Designing a minibinder for a DNA starvation/stationary phase protection protein

The target is a DNA starvation/stationary phase protection protein from Bacteroidota.

Target sequence: MNAKANSGAALQNSEIVSRLNTLLADYQIHYQNLRGLHWNIQGRSFFTLHSVFEQYYNQAAERIDALAERILMLGGKPLHTYQDYLDTASLSVRRDISQADPAVESVLEDIQALLSAQSELLRLAGEAGDDVTADLLTGYNAEDEKKVWMLTSYLA

Starting binder sequence: GKSAKQIEQLLYRYYLMDQLIALKRFFKAAKKNPEKLDEIKKEYKKKLKKIVDKYEKNFTPKRRKEQDEQYNQVLKEVENYSPDDDDDDDDDDN

The predicted pose of the binder on its target:
Amino acid sequence: MNAKANSGAALQNSEIVSRLNTLLADYQIHYQNLRGLHWNIQGRSFFTLHSVFEQYYNQAAERIDALAERILMLGGKPLHTYQDYLDTASLSVRRDISQADPAVESVLEDIQALLSAQSELLRLAGEAGDDVTADLLTGYNAEDEKKVWMLTSYLA
Amino acid sequence: GKSAKQIEQLLYRYYLMDQLIALKRFFKAAKKNPEKLDEIKKEYKKKLKKIVDKYEKNFTPKRRKEQDEQYNQVLKEVENYSPDDDDDDDDDDN
Repeated sequence: MNAKANSGAALQNSEIVSRLNTLLADYQIHYQNLRGLHWNIQGRSFFTLHSVFEQYYNQAAERIDALAERILMLGGKPLHTYQDYLDTASLSVRRDISQADPAVESVLEDIQALLSAQSELLRLAGEAGDDVTADLLTGYNAEDEKKVWMLTSYLA
Repeated sequence: GKSAKQIEQLLYRYYLMDQLIALKRFFKAAKKNPEKLDEIKKEYKKKLKKIVDKYEKNFTPKRRKEQDEQYNQVLKEVENYSPDDDDDDDDDDN
């Protein structure tokens, strides 16, 4: 026997879970894009870029786990198959990139897309009173904005 | 919020990006002014050392070993640079 307020809260929680799953799928693509860059990077700054991409995909793996667990805490079901990730993600698959500037450009674009998705979900979580999801995404945004700044500085 | 280990990991990422940015500026300067290559190598070795010094106090001994190994590879990259090997410049107008 649900009132109007319960219906509104259920719809917002359902949308938050749906967007967390899209973000989870995007992070799986992001993770693998970075793994590919880590393996395939060649030429100048190889040792530094090899390490940067490894540090970035390790962070992505931590976020993947946190996002899946947050979905469970909200009573949702995290996507957990490669096919579901490919069907759901909006992030671009990156392939055959071995040069430094194209590699950094692809990472910058992917992080900007993640920032956009995280910012929209942060707004929705705030409207729903979901402070835990909002706090999680605020932390991601602060770190990712610094990444964007430094990657942009590299490309300037 | 963040643990000491999490802060160390964050600062190591910033260290790597600072080194990467300095390396790119080295390659650009060396390509533009090949007649000054020895001066530019000397200048950028100093800059790279300053970046090491900026972060090293924040690192555990294990992380400092990783930093030193990475830094030594970067120094070799600067030292071994030759303008004649600069044929992979995708940023050029050629």

Every structure and every effect on binding described here is a computed estimate, and none has been measured.

The first step is Q73F, and this form of the binder is predicted to grip the target far less tightly than the starting design. Binder Q73, on helix 3, rests against target F47. Pairing two aromatic rings looks reasonable, but the variant has no reliable placement on the target. The site may lack room for a rigid ring, or may prefer a polar tip.

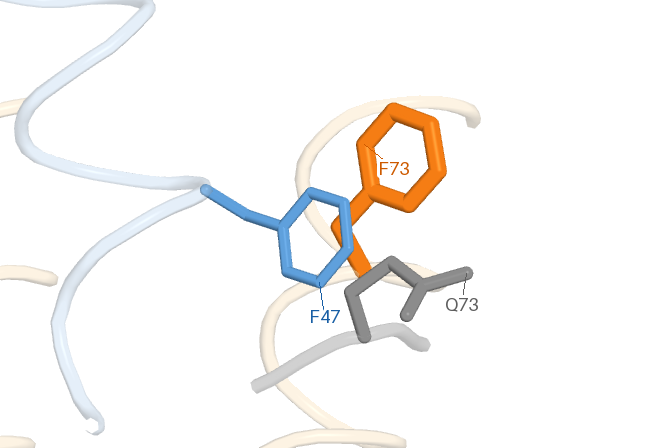
Q73F beside target F47, with the old side chain in gray, the new one in orange and target residues in blue. In every panel, a dashed line is a polar contact in that particular model; some don't hold up in repeat predictions, and the text doesn't count them.

The binder bearing Y14H is expected to stick about as well as the running best, still the starting design. On helix 1, histidine lies against target K146 just as tyrosine does, so a smaller ring seems adequate. Elsewhere, binder Q19 settles against target T48, while binder E66 comes near the similarly charged target E54. The substitution is not kept.

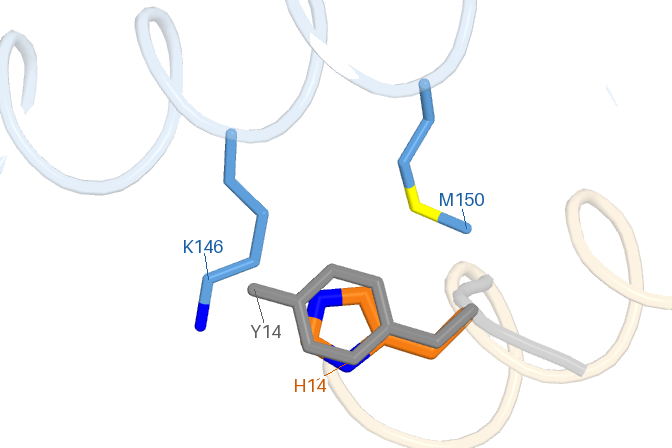
Y14H with target K146 and M150.

Next come L23P and E77D, and in the model this variant performs far worse than the running best. Binder L23, on helix 1, contacts target S45, while E77, on helix 3, hydrogen-bonds to that residue's backbone. The variant finds no convincing pose. Proline can disrupt a helix and aspartate has less reach than glutamate, so either could be responsible.

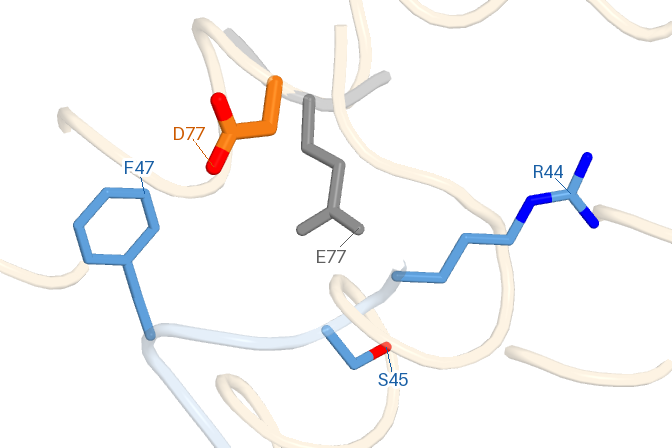
E77D near target R44, S45 and F47, with the variant laid onto the earlier design's pose.

With D18E and E77Q included, the binder is predicted to underperform the running best. It also sits differently: position 18 on helix 1 goes from grazing target M150 to lying against target Q112, and Q77 makes no lasting contact. Losing the hydrogen bond to the target's S45 backbone may contribute, but the two substitutions cannot be judged separately.

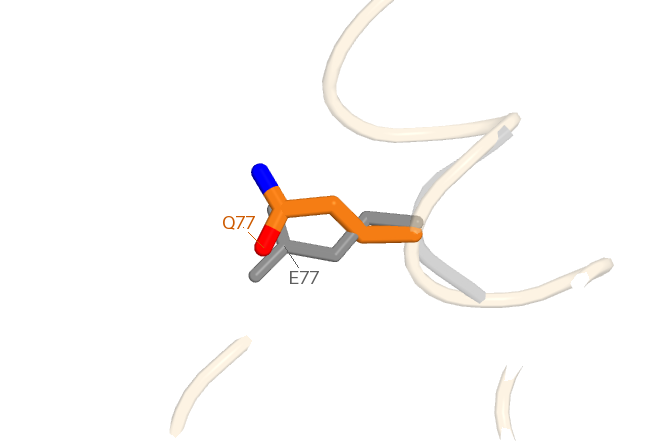
E77Q, with the old binder laid onto the new pose and no target residue close enough to draw.

For I21V with Q73F, predicted affinity falls far below the running best. Binder I21, on helix 1, leans on target Y154, and valine would offer that ring less hydrophobic surface. No dependable pose emerges, but Q73F does that by itself, so this step says little about valine.

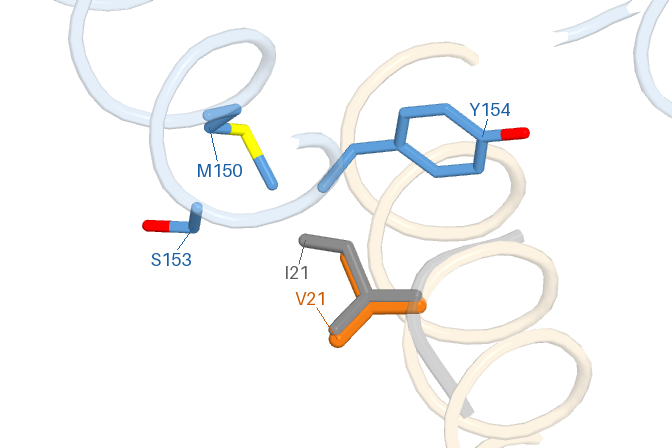
I21V near target M150, S153 and Y154, with the variant laid onto the earlier design's pose.

On the next prediction, D91H makes binding essentially no different. Position 91 lies in helix 4, within the binder's acidic tail, and neither side chain stays in contact with the target. That probably explains why removing a charge here matters so little, and D91 remains.

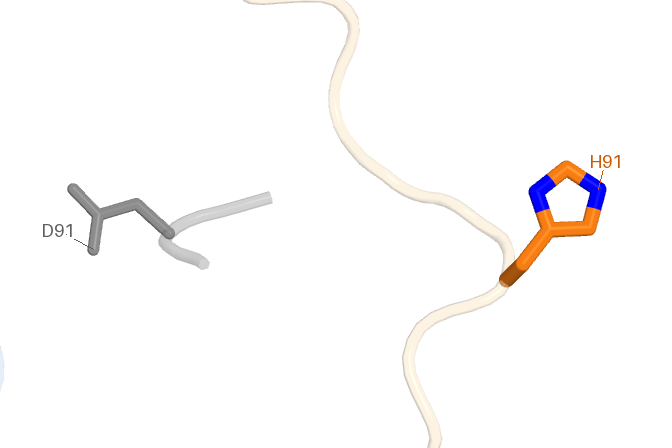
D91H, with the old binder laid onto the new pose and no target residue near enough to show.

The form carrying Q73E and D88E is predicted to grip the target more tightly, and it becomes the running best. Binder E73 keeps the contact with target F47, while position 88 on helix 4 gives up a faint touch with target Q99. Glutamate preserves glutamine's shape and polarity, which may be why position 73 accepts it and not phenylalanine. The contacts do not explain the gain, however, and neither substitution can claim it alone. Both are carried forward.

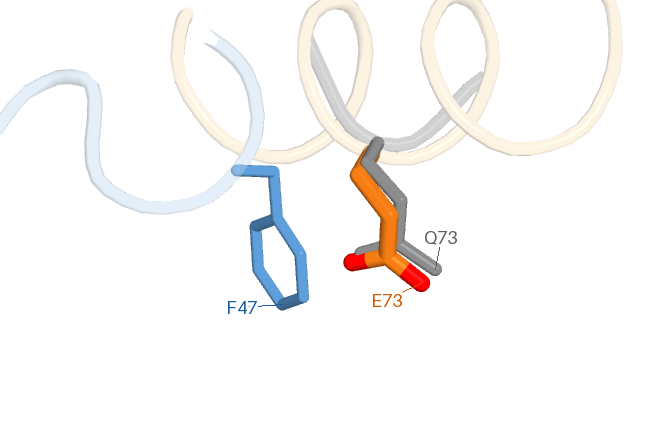
Q73E beside target F47.

The binder bearing Q70V is expected to stick far worse than the running best. In that design, binder Q70 on helix 3 rests on target F47 and hydrogen-bonds to target S51. Valine is shorter, cannot make that bond and suits helices less well. Any of these could explain why the variant has no trustworthy pose.

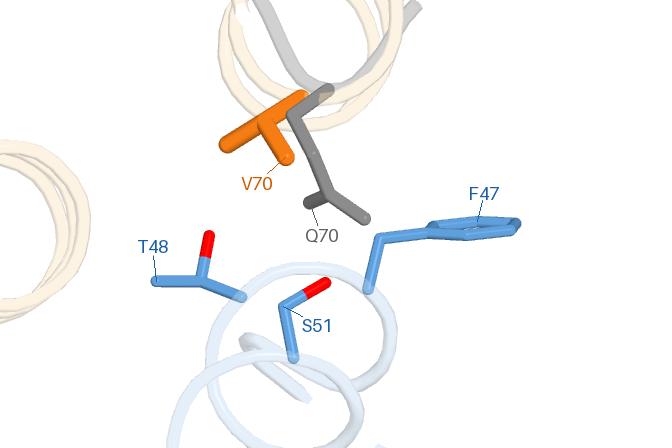
Q70V near target F47, T48 and S51, with the variant laid onto the earlier design's pose.

Against the target, the modelled R63G variant performs far worse than the running best. Binder R63 only brushes target Q55, so that contact hardly explains the loss of a credible pose. Glycine may instead loosen helix 3, which presents Q70, E73 and E77 to the target.

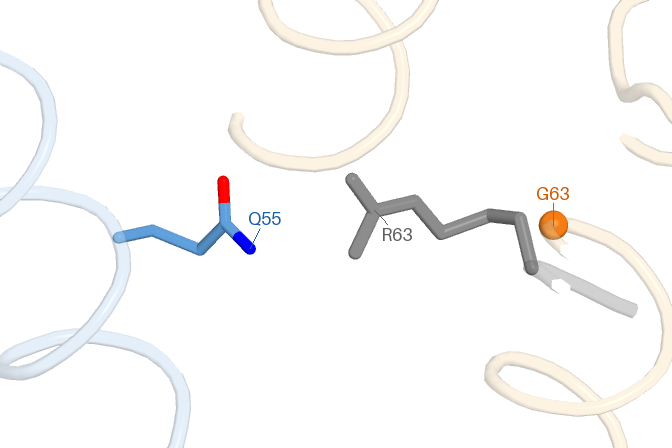
R63G beside target Q55.

With D86E included, the binder is expected to track the running best closely. Either acid at this helix 4 position forms a salt bridge with target R44. The long, flexible arginine can presumably accommodate both lengths, and D86 stays.

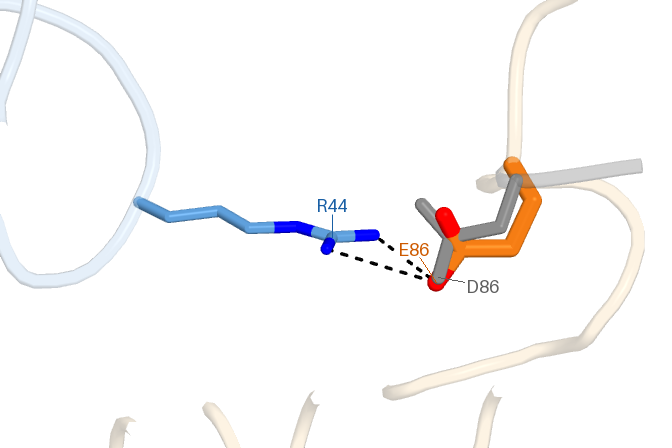
D86E beside target R44.

Q9W brings a steep decline in predicted affinity from the running best. Binder Q9, early in helix 1, lightly touches target Q55 and E62, and with tryptophan the binder has no well-defined placement. A large, mostly nonpolar ring probably crowds this polar patch, so a light contact need not mean spare room.

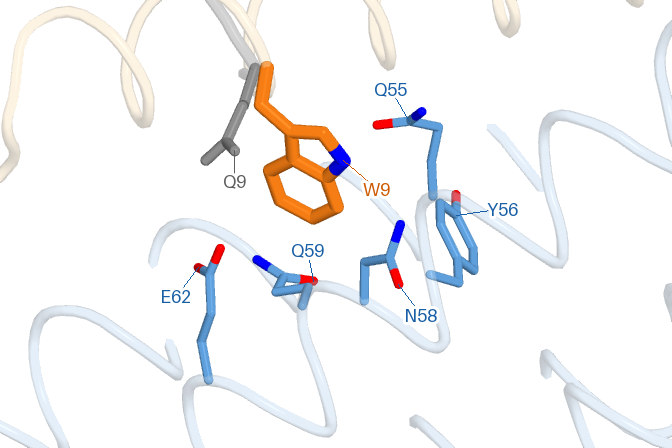
Q9W near target Q55, Y56, N58, Q59 and E62, with the variant laid onto the earlier design's pose.

On this prediction, Y14L makes binding weaker than in the running best. Leucine still meets target K146, so the difference is not a lost partner. Since tyrosine and histidine both serve, a flat ring may lie along the lysine better than a branched chain does, perhaps also interacting with its charge.

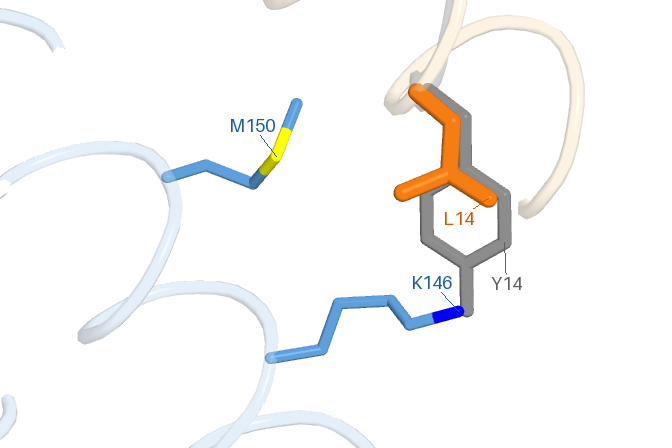
Y14L with target K146 and M150.

The form with Q19M and V74N is predicted to grip far less tightly than the running best. Binder Q19, on helix 1, hydrogen-bonds to target T48, whereas methionine only skims it. On helix 3, N74 gains a hydrogen bond to T48 where valine was barely in contact. Supplying the bond from another position does not rescue the pair, though it is unclear which substitution does the damage.

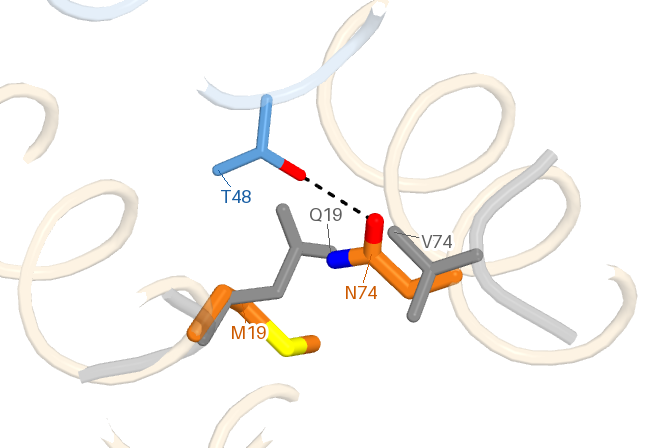
Q19M and V74N around target T48.

The binder bearing Y14W is expected to stick about as well as the running best, and Y14 stays. Tryptophan also rests on target K146. With three rings of different sizes performing alike and leucine behind them, aromatic character appears to matter more here than size.

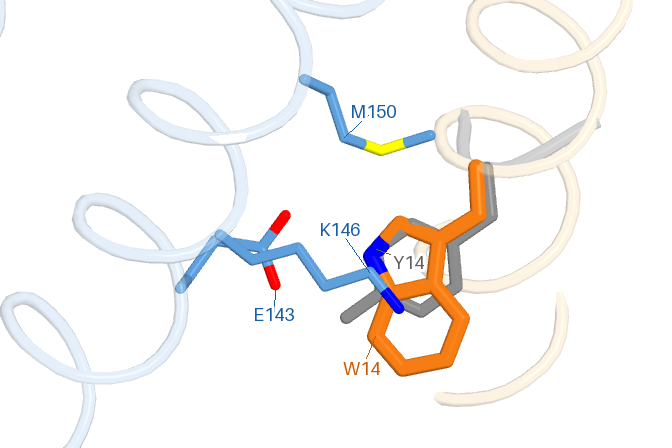
Y14W with target E143, K146 and M150.

In the model, the R13Q variant performs far better than the running best and replaces it. Binder R13, on helix 1, lies against target Y56, and glutamine keeps that contact while adding a hydrogen bond to target Q59. Binder Q9 also gains a hydrogen bond to target E62, and binder K2 now nestles against target E143. The shorter, neutral side chain may let this end of the helix seat more snugly.

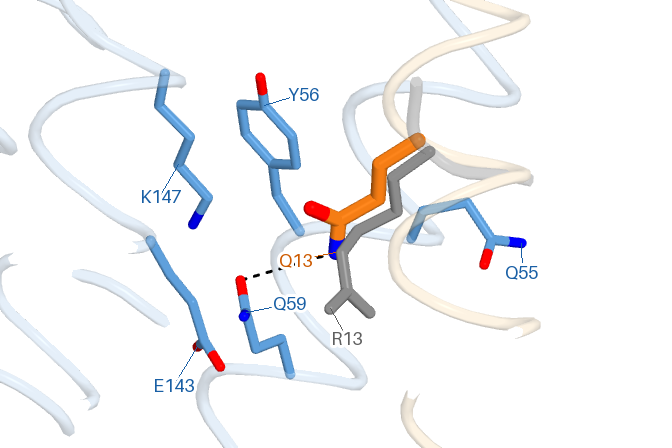
R13Q with target Q55, Y56, Q59, E143 and K147.

The best design overall therefore carries R13Q, Q73E and D88E. It is predicted to bind far better than the start, and its interface is modelled with confidence.

Final binder sequence: GKSAKQIEQLLYQYYLMDQLIALKRFFKAAKKNPEKLDEIKKEYKKKLKKIVDKYEKNFTPKRRKEQDEQYNEVLKEVENYSPDDDDEDDDDDN

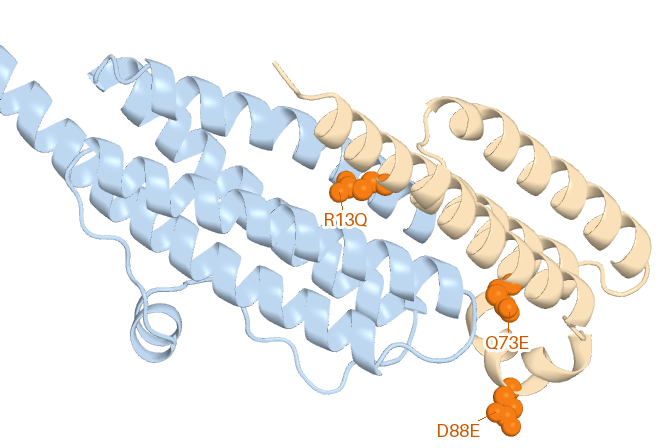
The whole final complex, with the target in pale blue, the binder in pale orange and the side chains that differ from the start as orange spheres.

The predictions favor a binder that lays a hydrophobic stripe of helix 1 across this target. Binder L16, M17, L20 and I21 cover target V52, L49, M150, L151 and Y154, although none is varied alone. Charged partners surround the stripe: binder K2 pairs with target E143, binder K24 with target D101, and either acid at binder position 86 with target R44. Position 14 does best with an aromatic ring against target K146.

Along the polar edge, the predictions favor glutamine at binder positions 13 and 9, facing target Q59 and E62, with the clearest single gain at 13. They also favor keeping binder Q19 and Q70 near target T48, glutamate or glutamine at 73 against target F47, and E77 at the target's S45 backbone, though the evidence for 19 and 77 comes from paired substitutions. They argue against bulky rings at 9 and 73, leucine at 14, valine at 70 and glycine at 63, and, less certainly, against proline within helix 1.